# A nanobody against a Pseudomonadaceae terminase

The target was a Pseudomonadaceae terminase, possibly just one domain of it: MPFDSEHFERLLQQARQQADQAAAQGDAQLQHAAFLTLLEAVRQLGAASGDWRRMVARATEDFQHDEGI

The starting binder was a 126-residue nanobody: QVQLVESGGGPVEAGGSLRLSCAASGRTISNTLIAWFRQAPGKEREFLSVLIWNDGSTSIADSVKGRFTMSRDPAKITVYLQMNGLKPEDTAVYYCAALPPYDYLYRNAADKYDDWGQGTQVTVSS

This is the structural model for those sequences.
């Protein structure tokens, strides 16, 4: 799956809004919601990073193969 | 998708108490908000309370704070709404619904919820 940067940025903005409002209001439940929202953004980034690692591994393999290893 | 089934509604006299249940099934409900709403005849759906499944924390709407509380049983994958001091104006169909945590600030907006139970009727007689 290609990385959905719009969804990722929306999650970050939502987490930021939730955290700022929780701090202003002393709202522990909202603070937890902010943490869960940030964790979802990290999960999205981790999935994209896995795709990137596969691409790098494939490119490295091709490079080594082309050099007559 | 979360599948939700409410139960525990029925007739009750004013001043009485009732506990509603909302059993969840389908995908795991970790990272899920479960909310209670109610709808009286001819009225819009009214937000009552929300629980974050992950830690069981709750928030109750001011209109029912002090009379209604929300809780969960993780073993049964069920949330509850305990209603005390019931009044005729509490007569409504009660619904549970699910929302992702990133929409927490929209928890009062019924149109943000994609997963709903079919409702259970509560009728409070005077």
């Amino acid at each position: 799956m290609p990385f959905d940067s719009e969804h990722f940025e929306r999650l970050l903005q939502q987490a930021r809004q939730q955290a700022d409002q929780a701090a202003a209001q002393g709202d522990a439940q909202l603070q937890h919601a902010a943490f869960l929202t940030l964790l979802e953004a990290v999960r999205q980034l981790g999935a994209a990073s896995g795709d990137w690692r596969r691409m790098v591994a494939r490119a490295t393999e091709d490079f080594q193969h082309d050099e007559g290893i | 998708q979360v599948q939700l089934v409410e139960s525990g509604g029925g007739p009750v006299e004013a001043g009485g108490s009732l506990r509603l249940s909302c059993a969840a099934s389908g995908r795991t409900i970790s990272n899920t908000l479960i909310a209670w709403f109610r709808q009286a005849p001819g009225k819009e759906r009214e937000f009552l309370s929300v629980l974050i499944w992950n830690d069981g924390s709750t928030s109750i709407a001011d209109s029912v704070k002090g009379r209604f509380t929300m809780s969960r049983d993780p073993a049964k994958i069920t949330v509850y709404l305990q209603m005390n001091g019931l009044k005729p104006e509490d007569t409504a169909v009660y619904y549970c619904a699910a929302l992702p945590p990133y929409d927490y600030l929209y928890r009062n907006a019924a149109d943000k919820y994609d997963d709903w139970g079919q409702g259970t009727q509560v009728t409070v007689s005077s």

The site was mostly helical. The binder's CDR2 lay against target Q29, H32, A33 and L36, while CDR3 reached from target L11, Q14 and Q18 across to L30, A33 and T37. Numbering is sequential along each chain, with no antibody scheme.

Every structure and binding effect described here was computed rather than measured. Each variant was made from, and compared with, the best design so far, called the reference. Its edits were carried forward only if it became the new reference.

## CDR2 and CDR3 around target Q29 and A33

For this binder, S57->W was predicted to hinder binding greatly. Serine had made a backbone hydrogen bond with target Q29, and the variant had no reliable docked position. Tryptophan may be too bulky here.

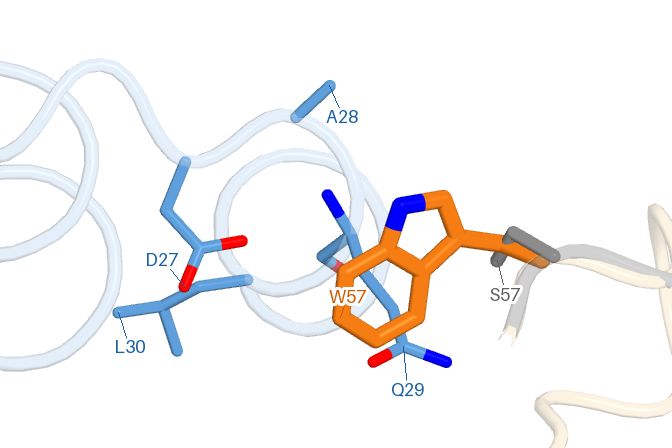
S57->W overlaid on the earlier pose near target D27 to L30, with the old side chain gray, the new one orange and target residues blue. These views use one predicted model apiece and draw its polar contacts as dashes; the text counts only contacts that most of the models share.

Under I52->F, predicted binding was worse. Isoleucine had packed against target Q29, H32 and A33, a surface that may not accommodate a rigid ring. The variant could not be placed with confidence.

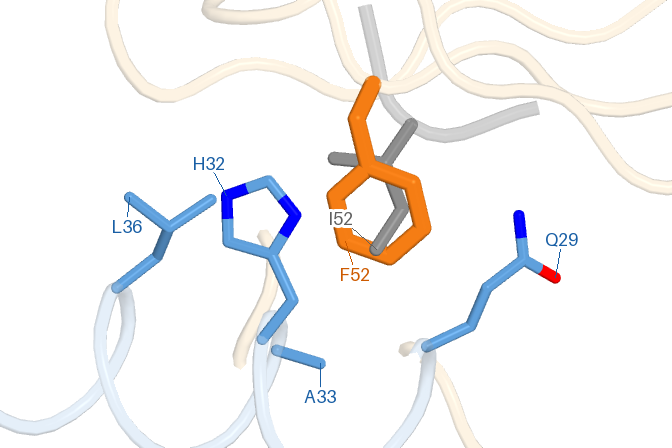
I52->F beside target Q29, H32, A33 and L36.

The computed verdict on P101->T was that binding worsened. Proline had touched target L36 and made a backbone hydrogen bond with Q18. Threonine's hydroxyl may suit that nonpolar neighbor poorly, though the new pose was too uncertain to tell.

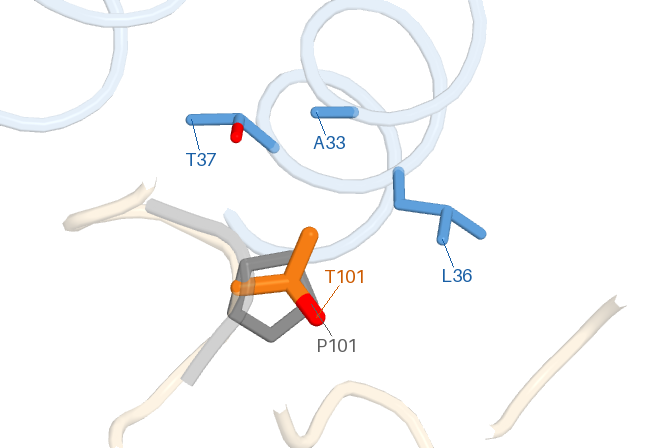
P101->T near target A33, L36 and T37.

Together, V50->T, I52->T and S59->A were predicted to hinder binding severely. V50 had made a backbone hydrogen bond with target Q29, which S59 only grazed. Shrinking I52 to a polar residue plausibly cost packing, but no dependable pose emerged and the edits were not separated.

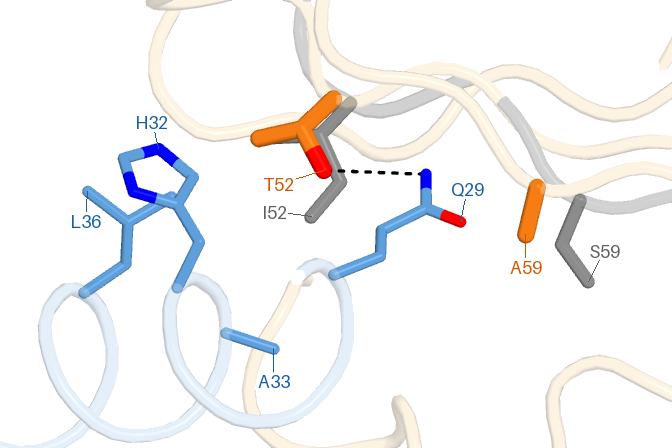
I52->T and S59->A near target Q29, H32, A33 and L36.

Under V50->L, L51->I and S57->N, modelled binding was much worse. Binder positions 50 and 57 had both made backbone hydrogen bonds with target Q29, while L51 hardly met it. Larger side chains might disturb that arrangement, but the complex was too uncertain to show how.

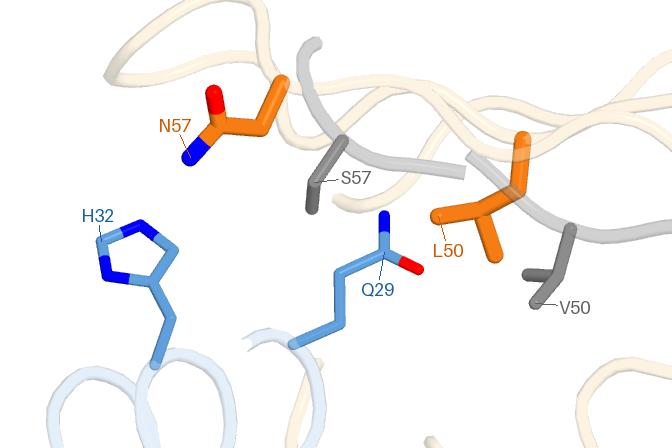
S57->N and V50->L near target Q29 and H32.

## CDR3 from target L11 to L30

For Y102->T, the prediction was weaker binding. Threonine retained tyrosine's packing on target L11 and T37 and its backbone hydrogen bond with Q18. It lost both packing and a backbone hydrogen bond at Q14, suggesting that it was too short to cover this patch.

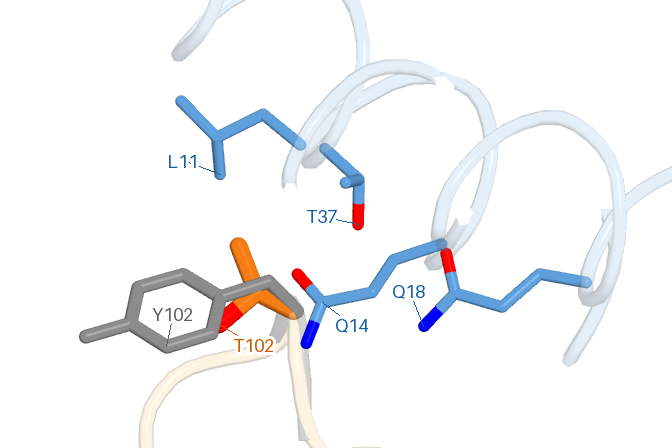
Y102->T among target L11, Q14, Q18 and T37.

In this binder, Y104->I was expected to hinder binding greatly. Tyrosine had covered target Q29, L30 and A33 and hydrogen-bonded to Q29. Isoleucine has neither ring nor hydroxyl, and with this edit alone the binder found no convincing pose.

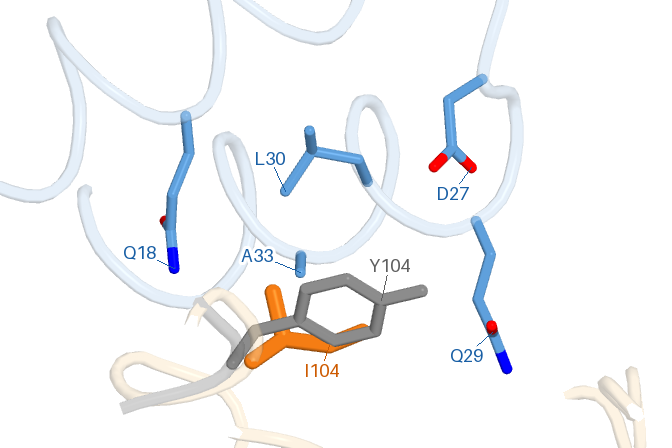
Y104->I near target Q18, Q29, L30 and A33.

Under Y102->H, predicted binding was better, and this variant became the reference. Like tyrosine, histidine packed on target L11, Q14 and T37 and made backbone hydrogen bonds with Q14 and Q18. A compact polar ring may suit this partly polar patch, but the unchanged contacts did not explain the gain.

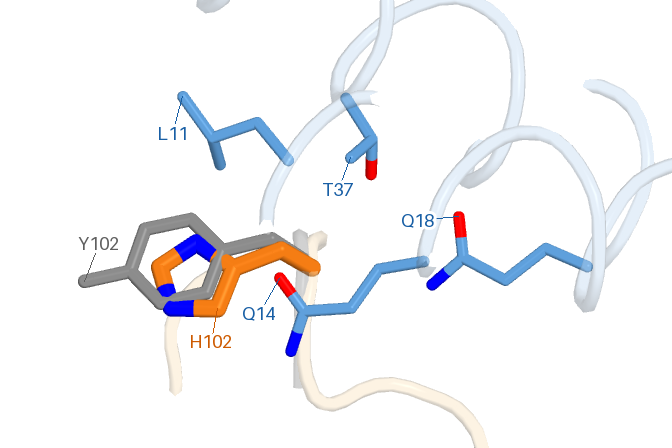
Y102->H among target L11, Q14, Q18 and T37.

## CDR1 and the contacts along target H32 to R43

With N31->W and N54->S, the computed verdict was improved binding, and both edits were carried forward. N31 had only brushed target L36, whereas tryptophan spread across L36, L39 and R43. Its broad ring can cover both leucines and arginine's hydrocarbon stem. Binder S54 traded packing on L36 for a hydrogen bond with target H32, so either edit could have contributed.

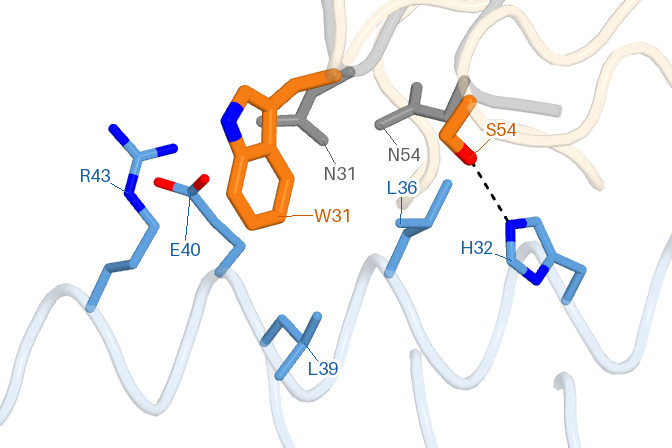
N31->W and N54->S along target H32, L36, L39 and R43.

For this reference, I52->L was predicted to hinder binding. Leucine kept target Q29 and H32 but exchanged A33 for L36. Branching farther from the backbone may have left the small alanine uncovered in this setting.

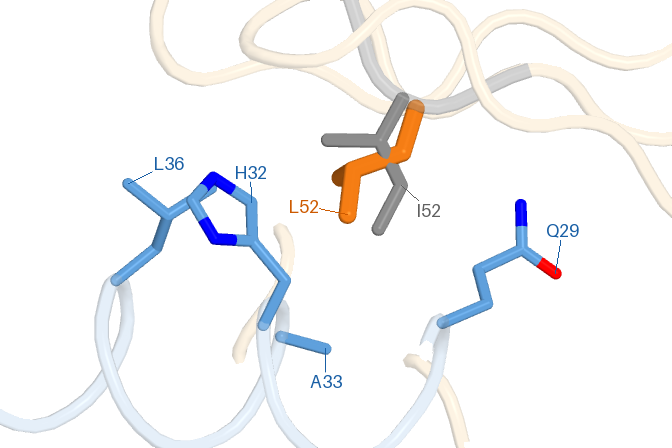
I52->L beside target Q29, H32, A33 and L36.

Under D55->S and H102->R, modelled binding was far worse. Arginine matched the contacts histidine made in this reference, and S55 hydrogen-bonded to target H32 where aspartate had packed. Meanwhile, binder S54 lost its bond to H32, and I52 lost target A33. Those indirect losses may have mattered, as may the shift toward positive charge.

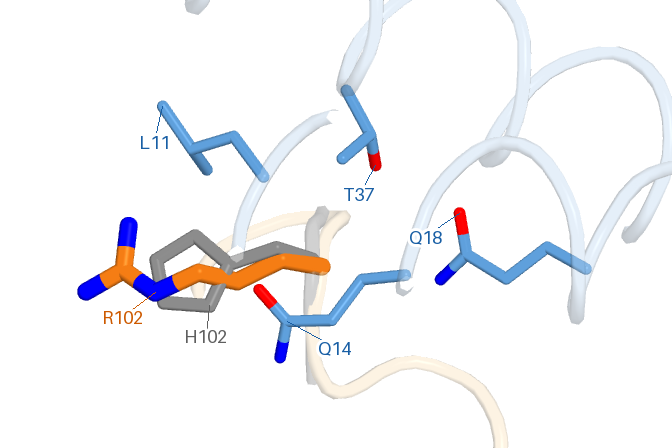
H102->R among target L11, Q14, Q18 and T37.

## Where CDR2 and CDR3 meet

The prediction for I52->L, P101->V and Y104->I together was improved binding, making this the new reference. L52 now covered target A33 and L36 as well as Q29 and H32. V101 gave up the backbone hydrogen bond with Q18 but added packing on A33. I104 lost tyrosine's bond to Q29 and gained packing on Q18.

Elsewhere, binder R107 formed a salt bridge with target D27, W31 reached E40, and D103 bonded to Q14, while hydrogen bonds from S59 to Q29 and H102 to T37 disappeared. Two of these edits had fared poorly alone, so the three aliphatic side chains probably fitted around A33 as a set. Valine was never tested alone.

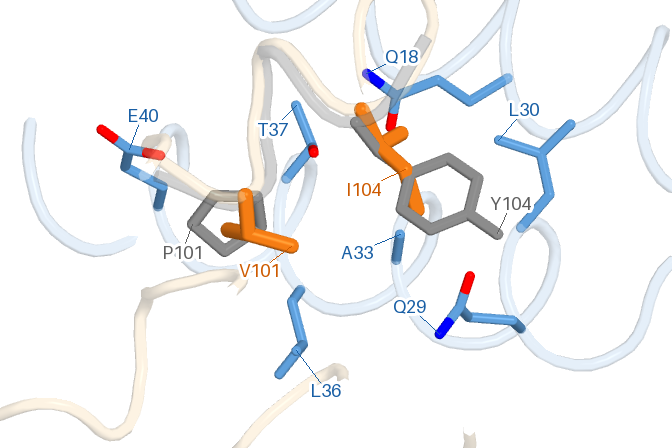
Y104->I and P101->V near target Q18, L30, A33 and L36.

Combining L52->Y, T58->N and L105->F was predicted to hinder binding severely, and left no trustworthy pose. L52 had lain over target A33 and its neighbors, L105 had packed on Q18 and L30, and T58 had scarcely touched Q29. Crowding by the rings is plausible, echoing phenylalanine at 52.

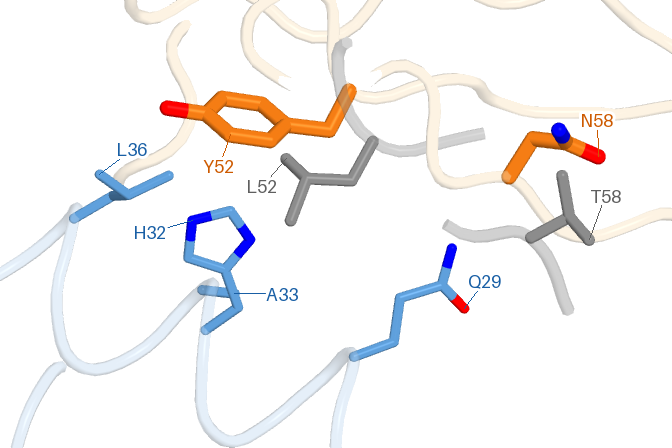
L52->Y and T58->N near target Q29, H32, A33 and L36.

Under W31->N, D103->N and I104->Y, expected binding was worse. N31 surrendered tryptophan's broad packing, while N103 kept the hydrogen bond with target Q14. Y104 regained its bond to Q29 but no longer packed on Q18. Binder V101 gained a backbone bond with Q18, yet the V50 bond to Q29, L52 packing on A33 and the R107 salt bridge all vanished. Reduced packing probably contributed.

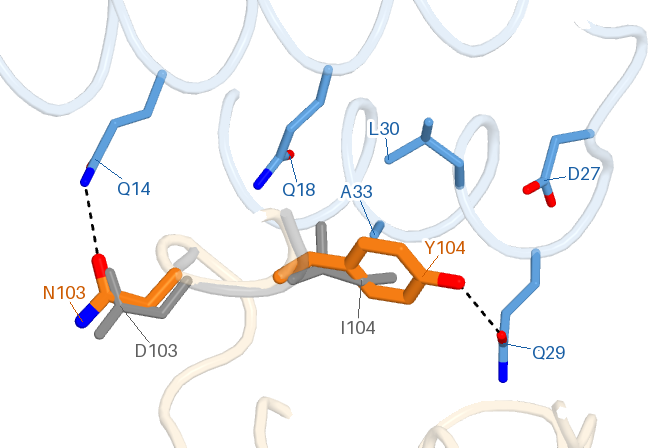
I104->Y and D103->N near target Q14, Q18, Q29 and L30.

For S54->A and I104->L, the computed verdict was sharply worsened binding. Alanine could not make serine's hydrogen bond with target H32, and leucine missed isoleucine's packing on Q18. Binder D55 and V101 picked up bonds to H32 and Q18, but V50 lost Q29 and L52 lost A33. Modest substitutions seemed enough to unsettle the shared fit.

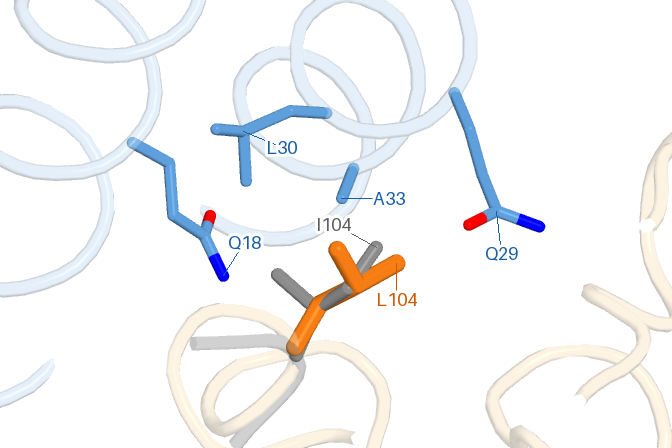
I104->L beside target Q18, Q29, L30 and A33.

## The CDR2 edge and its neighbors

Together, L51->Q, S57->Y and S59->N were predicted to hinder binding greatly. S57 had packed and backbone-bonded against target Q29, which the other two only skimmed. No reliable complex was obtained. As in the earlier variants that enlarged position 57, lack of room is a possible cause.

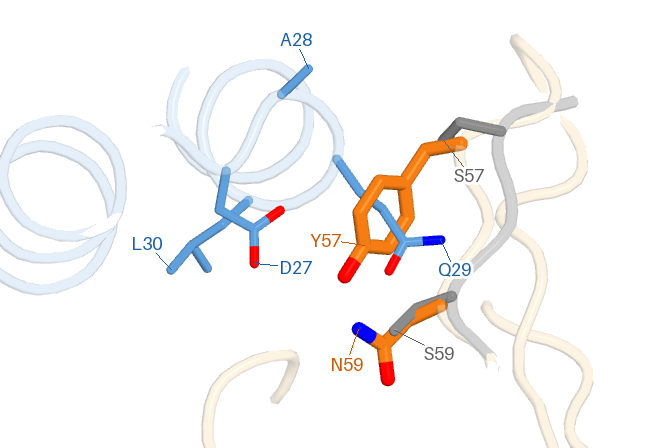
S57->Y and S59->N overlaid on the earlier pose near target D27 to L30.

Under S54->F and T58->R, modelled binding was worse. Phenylalanine replaced the hydrogen bond to target H32 with packing on H32 and L36, while position 58 stayed peripheral. Binder D55 bonded to H32 instead, but V50 again lost Q29 and L52 lost A33. The ring may have displaced CDR2.

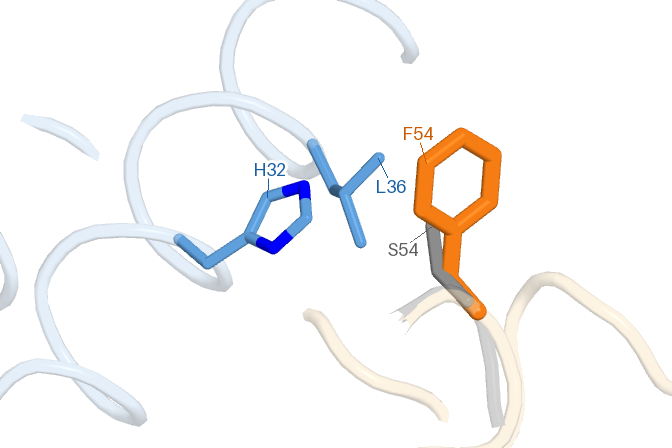
S54->F beside target H32 and L36.

The prediction for W31->I, S54->M and D103->M was much weaker binding. Neither I31 nor M103 held a steady target contact, and M54 packed on H32 and L36 without serine's hydrogen bond. Binder D55 gained a bond to H32, but L52 lost A33, and H102 lost hydrogen bonds with Q14 and E40. Hydrophobicity apparently could not substitute for reach or polar partners.

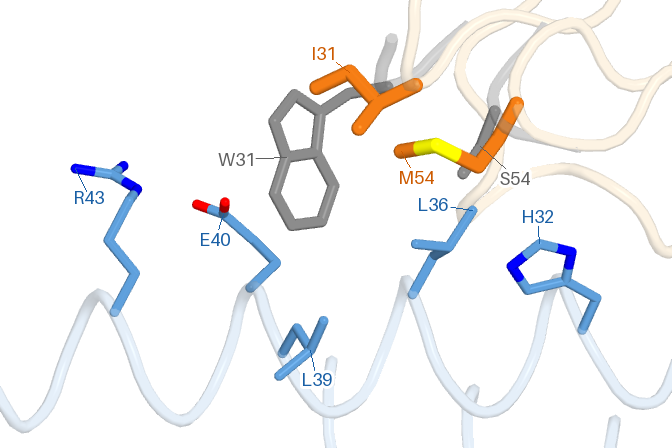
W31->I and S54->M along target H32, L36, L39 and R43.

## What this target wants from a binder

The best design overall carried N31->W, I52->L, N54->S, P101->V, Y102->H and Y104->I. It had a confidently modelled interface and was predicted to bind far better than the start.

Its sequence was: QVQLVESGGGPVEAGGSLRLSCAASGRTISWTLIAWFRQAPGKEREFLSVLLWSDGSTSIADSVKGRFTMSRDPAKITVYLQMNGLKPEDTAVYYCAALPVHDILYRNAADKYDDWGQGTQVTVSS

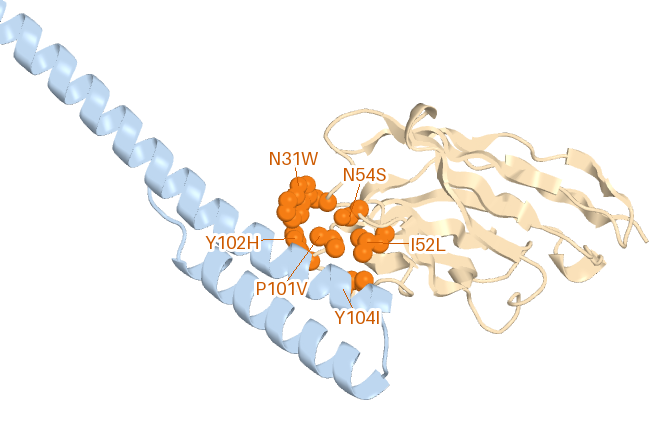
The whole final complex, with the target pale blue, the binder pale orange and side chains that differ from the start as orange spheres.

The predictions favor an aliphatic center around target A33, formed by binder L52, V101 and I104 as a set, with L105 alongside on Q18 and L30. At the flanks they favor a broad ring at 31, covering target L36 to R43, and histidine at 102, against L11, Q14 and T37. Only the histidine's benefit was shown in isolation.

The favored polar contacts pair binder S54 with target H32, D103 with Q14 and R107 with D27, while V50 and a small S57 keep their backbone hydrogen bonds with Q29.

The predictions argue against rings at 52, larger residues at 57, threonine at 102 and nonpolar replacements for S54, although several of these were tried only alongside other edits. They also discourage changing the central residues without regard to their neighbors, since every variant seen to lose the contact between binder position 52 and target A33 fared worse.